The target is a bacterial 4-vinyl reductase (4VR) domain-containing protein.

Target sequence: MVDVDILLIAFVDTIEGVKNLIGERGAGAVLRDAGRHSGPKLLESLIGKLPEEVDKDTALRRTVAILKELGFADEINYEDNRIVIKNDVFTEAVREDVNVQTPVVYFLAGLVEGFVQFMSNDKVVLKPVKAQKGYVELEVNP

Starting nanobody, numbered sequentially along the chain: QVQLQESGGGLVQPGGSLRLSCAASGTTFGLLGLGWYRQAPGKERELVASILKSGLAFYAESVEGRFTISRDNVKNTLYLQMNSLKPEDTAMYYCRDQETKSWGQGTQVTVSS

Every structure and outcome here is computed, with each verdict resting on how a predicted interface scores and none on a laboratory measurement.

The first mutant changes G to L at position 33 in CDR1 and L to P at position 52 in CDR2, and it is far inferior to the starting design by the score. Originally, the binder's G33 makes a backbone-to-backbone hydrogen bond with target L46, while L52 rests against target L46, I47 and E69. The mutant has no reliable predicted placement. Leucine may crowd the backbone contact and proline may distort CDR2, but their effects cannot be separated.

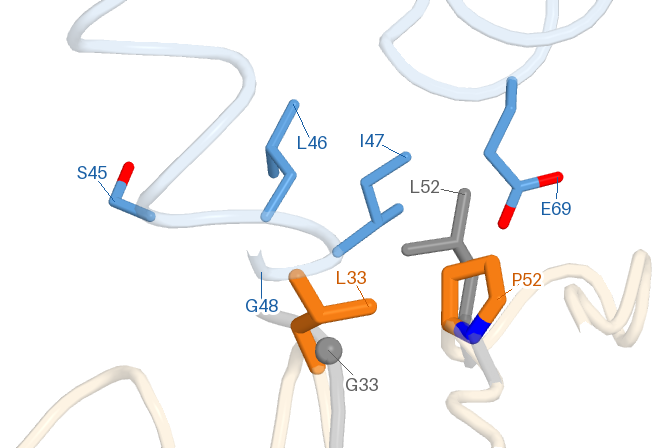
G to L at 33 and L to P at 52, laid onto the earlier pose near target L46, I47 and E69, with old side chains gray, new ones orange and target residues blue. In every panel, a dashed line is a polar contact in that particular model; a bond that most other predictions lack is treated as absent in the text.

Changing S to L at position 50 and L to S at position 52, both in CDR2, gives a mutant that is far inferior by the score. The binder's S50 had touched target I47 and hydrogen-bonded to its backbone. The edits remove that hydroxyl along with the hydrophobic bulk of binder L52, and either loss could explain why no dependable pose emerges.

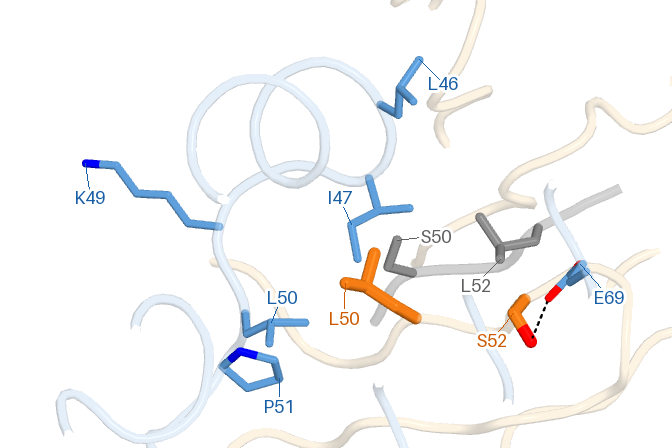
S to L at 50 and L to S at 52, near target L46, I47 and E69.

Next, G to L at position 33 is paired with S to V at position 50, and the score puts this mutant far below the start. Its placement is again uncertain. Valine cannot make the side-chain hydrogen bond to target I47, and leucine adds bulk where the binder's backbone met target L46, so both edits are suspect.

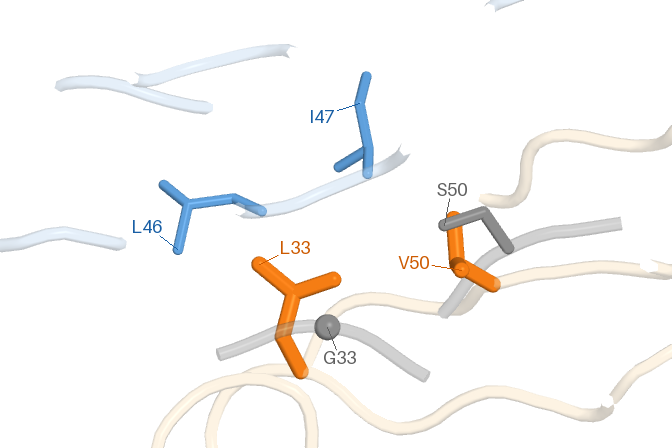
G to L at 33 and S to V at 50, beside target L46 and I47.

In CDR3, Q to N at position 98 and E to V at position 99 make a mutant far superior by the score, and it becomes the running best. The old residues only grazed the target around S45. Now both lie against target S45, and binder V99 forms a backbone-to-backbone hydrogen bond with it. In CDR1, L32 loses its packing on target L46 and G33 its hydrogen bond. Closer seating of CDR3 appears to outweigh those losses, though neither edit can claim the gain alone.

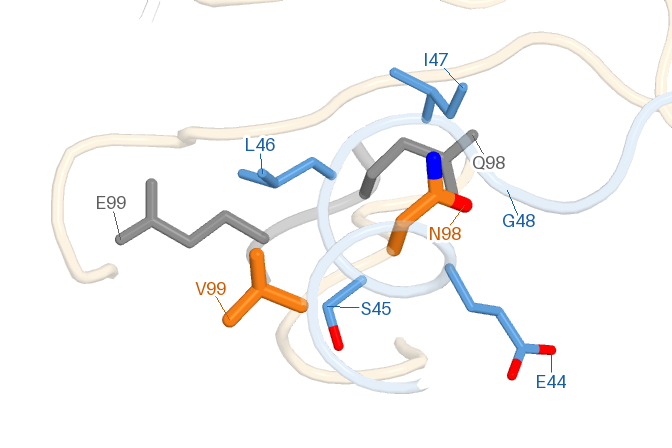
Q to N at 98 and E to V at 99, with target residues E44 to G48.

With S to K at position 54 in CDR2, the mutant is superior by the score and takes over as the running best. Serine had only a marginal contact with target E69, whereas lysine packs against it and makes a backbone hydrogen bond. Binder L52 and G55 also engage E69, and N98 gains a hydrogen bond to the backbone of target L46. A positive side chain plausibly suits this acidic spot, although the modelled contacts include no salt bridge.

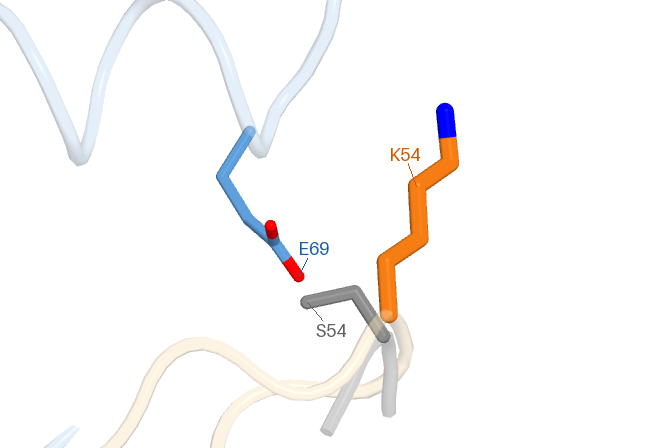
S to K at 54, next to target E69.

The mutant with S to G at position 50 is inferior to the running best by the score. Glycine gives up the hydrogen bond to target I47 and hardly reaches that residue. CDR3 also loses its hydrogen bonds to target S45 and L46, though binder V99 gains packing on S45. This single edit suggests that the small polar side chain helps seat more than its own loop.

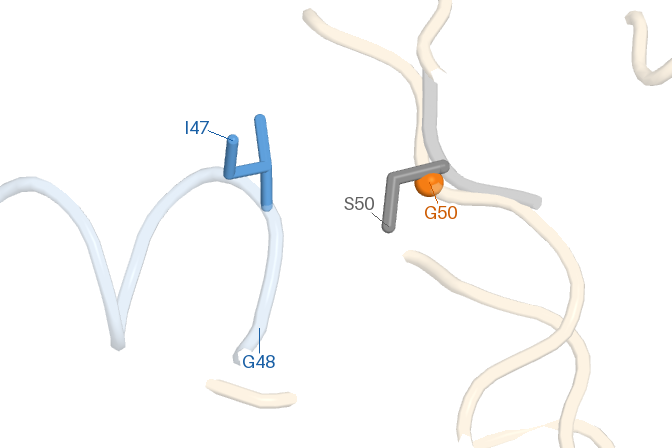
S to G at 50, near target I47 and G48.

Two CDR2 edits, L to F at position 56 and Y to K at position 59, leave the mutant far inferior by the score. Phenylalanine covers the same target helix residues as leucine, A65, I66 and E69, but the backbone hydrogen bond from position 56 to E69 disappears, and binder F58 loses contact with target R62. Position 59 only brushes target L50 before and after. The ring may fit the helix poorly, or losing tyrosine may unsettle the nanobody itself.

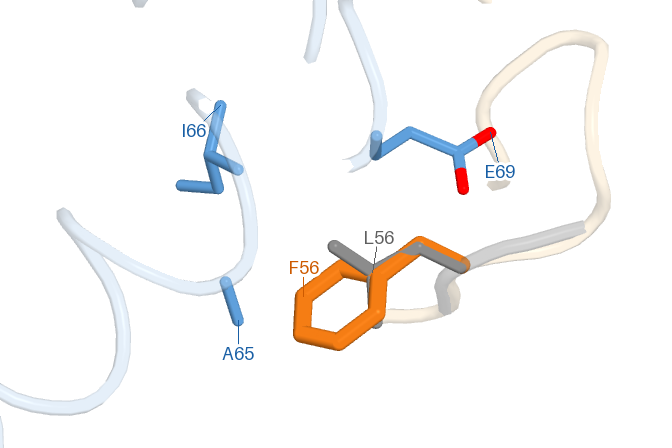
L to F at 56, against target A65, I66 and E69.

Combining F to D at position 29 in CDR1 with S to T at position 50 is superior by the score, and both edits pass into the running best. Position 29 has no persistent target contact with either residue. Threonine keeps the hydrogen bond and packing with target I47 while adding a methyl group. Binder L32 regains target L46 and L52 reaches target I66, while F58 leaves I47. A snugger fit around threonine is plausible, but an indirect contribution from D29 remains possible.

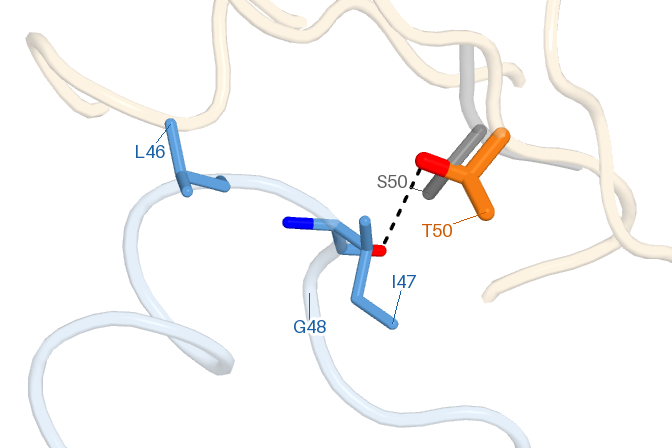
S to T at 50, with target L46, I47 and G48.

F to V at position 58 and Y to I at position 59 together prove inferior by the score. The binder's F58 had lain against target R62 and I66, whereas valine contacts I47 and L50, and binder L52 also loses I66. Isoleucine at 59 makes only glancing contacts. Reduced coverage of the target helix may be the cost.

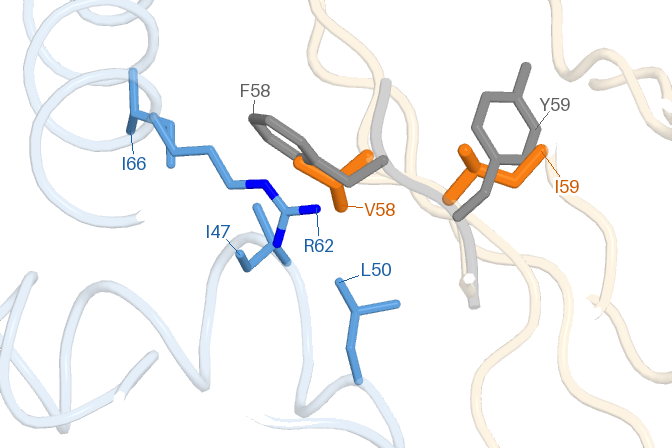
F to V at 58 and Y to I at 59, near target I47, L50, R62 and I66.

Changing K to S at position 53 in CDR2 leaves the mutant about level by the score, so the running best keeps lysine. Both residues only skim target E69, and a backbone hydrogen bond gained between binder L56 and E69 brings no clear benefit. Positive charge seems dispensable at this position.

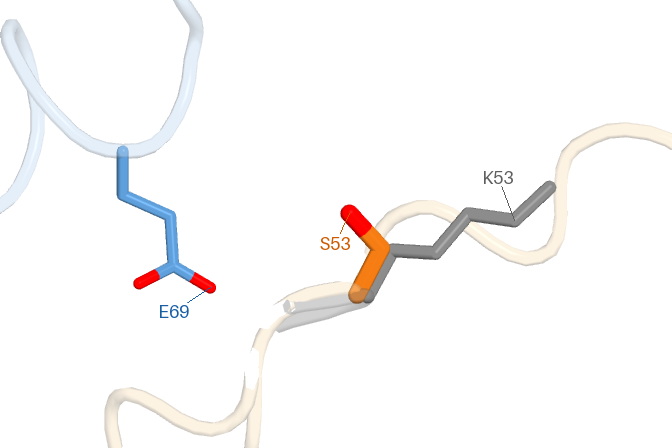
K to S at 53, near target E69.

The mutant carrying L to K at position 32 and L to F at position 52 is far inferior by the score. Lysine loses the contact that leucine made with target L46. Phenylalanine keeps all of its predecessor's partners and adds target L70, and binder N98 picks up target I47, but G55 loses its hydrogen bond to E69. A charge beside a hydrophobic patch or a ring that displaces CDR2 could each outweigh the added packing.

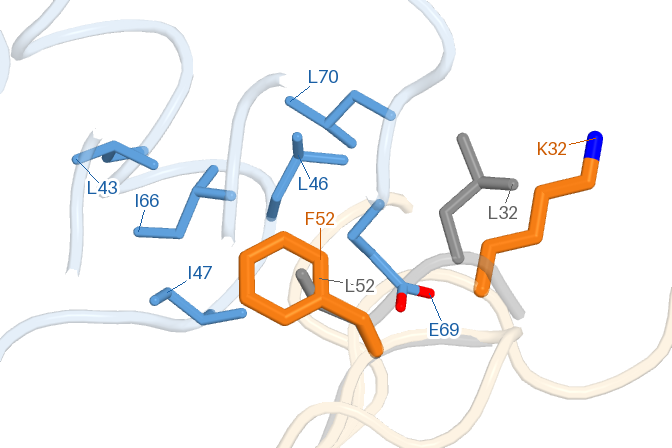
L to K at 32 and L to F at 52, near target L46, I47, I66, E69 and L70.

On its own, F to I at position 58 is inferior by the score. Isoleucine retains target R62 and I66 and adds I47 and L50, so the contacts do not explain the drop. Since the valine mutant also fell short, a flat aromatic ring may suit the surface of R62 and I66 better than a branched side chain.

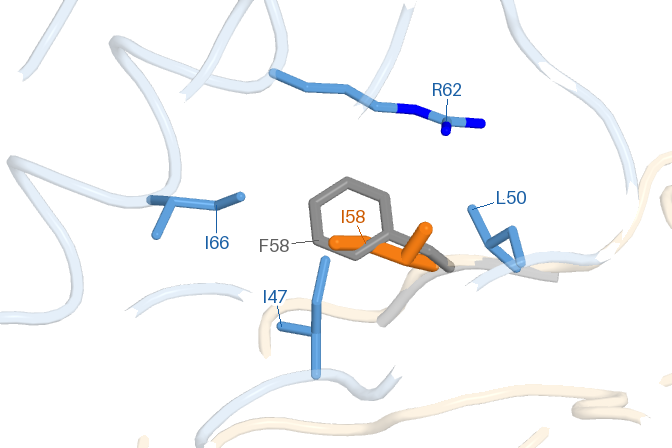
F to I at 58, among target I47, L50, R62 and I66.

G to A at position 33 with N to D at position 98 yields a far inferior mutant by the score. In the running best, binder G33 sits just at the edge of target L46, while N98 packs on L46 and hydrogen-bonds to its backbone. The mutant has no trustworthy pose. Aspartate lacks asparagine's hydrogen-bond donor and adds a charge, and even alanine may be too large at 33.

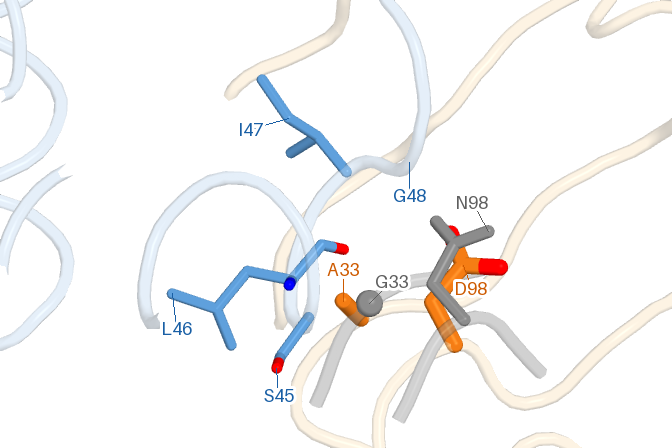
G to A at 33 and N to D at 98, with target residues S45 to G48.

Reverting V to E at position 99 gives a mutant comparable by the score, and valine stays. Both residues make the same backbone-to-backbone hydrogen bond with target S45, which needs no particular side chain. This hints that N98 supplied much of the earlier CDR3 gain, though the surrounding design has since changed.

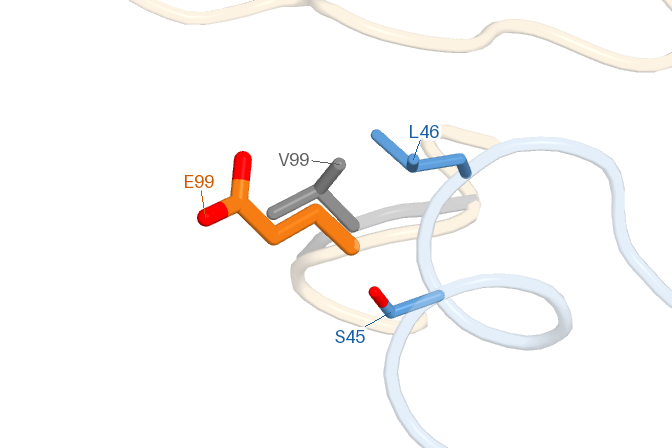
V to E at 99, beside target S45 and L46.

With G to M at position 33 and N to Q at position 98, the score marks the mutant as far inferior. No reliable placement is found. Methionine adds bulk near target L46, and glutamine's longer reach may misplace the amide that bonded to the L46 backbone. Every mutant replacing binder G33 has lost its pose, but each also carries a second edit.

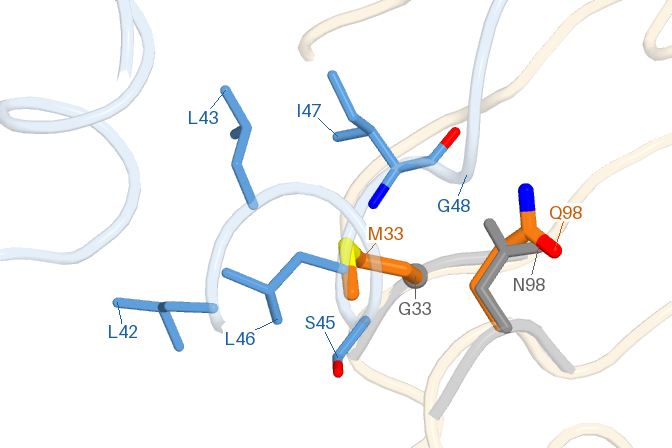
G to M at 33 and N to Q at 98, laid onto the earlier pose near target residues S45 to G48.

The mutant with L to T at position 32 roughly ties the running best by the score, and leucine is retained. Threonine still rests against target L46, suggesting that a smaller uncharged side chain can serve here.

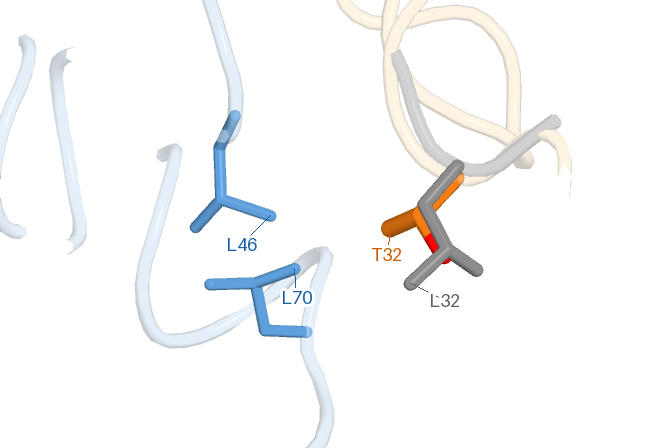
L to T at 32, near target L46 and L70.

The best design overall is far superior to the start by the score and has a confidently predicted interface. It carries F to D at position 29, S to T at position 50, S to K at position 54, Q to N at position 98 and E to V at position 99.

Final sequence: QVQLQESGGGLVQPGGSLRLSCAASGTTDGLLGLGWYRQAPGKERELVATILKKGLAFYAESVEGRFTISRDNVKNTLYLQMNSLKPEDTAMYYCRDNVTKSWGQGTQVTVSS

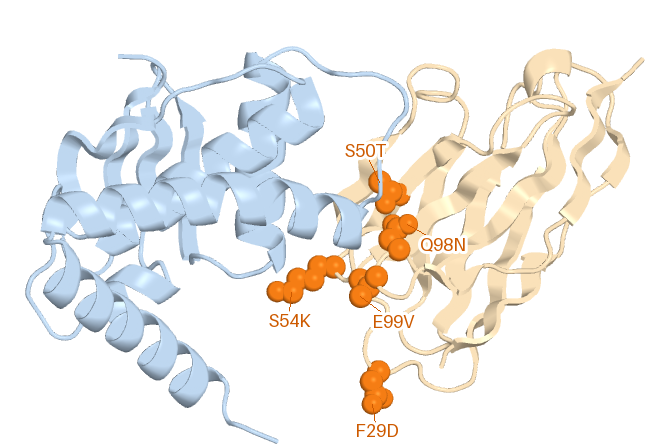
The final complex, with the target pale blue, the binder pale orange and side chains that differ from the start shown as orange spheres.

Against this target, the predictions favor hydrogen bonds to the backbone of the helix end at S45 to I47, surrounded by hydrophobic packing. The binder supplies these bonds through a small hydroxyl side chain at 50, threonine in the best design, asparagine at 98 and the backbone at 99. Leucine or threonine at 32 covers target L46. Along the target helix from R62 to E69, the favored binder residues are leucines at 52 and 56, phenylalanine at 58 and lysine at 54, with K54 and G55 making backbone hydrogen bonds to E69. Framework residues L47, A60 and E61 meet the target loop from G48 to E52, but their preferences are untested.

Binder positions 53 and 99 tolerate the substitutions tried. The predictions argue against removing the hydroxyl at 50 or the ring at 58. On the weaker evidence of paired edits, they also disfavor replacing G33, N98, Y59 or the leucines at 52 and 56, and placing lysine at 32.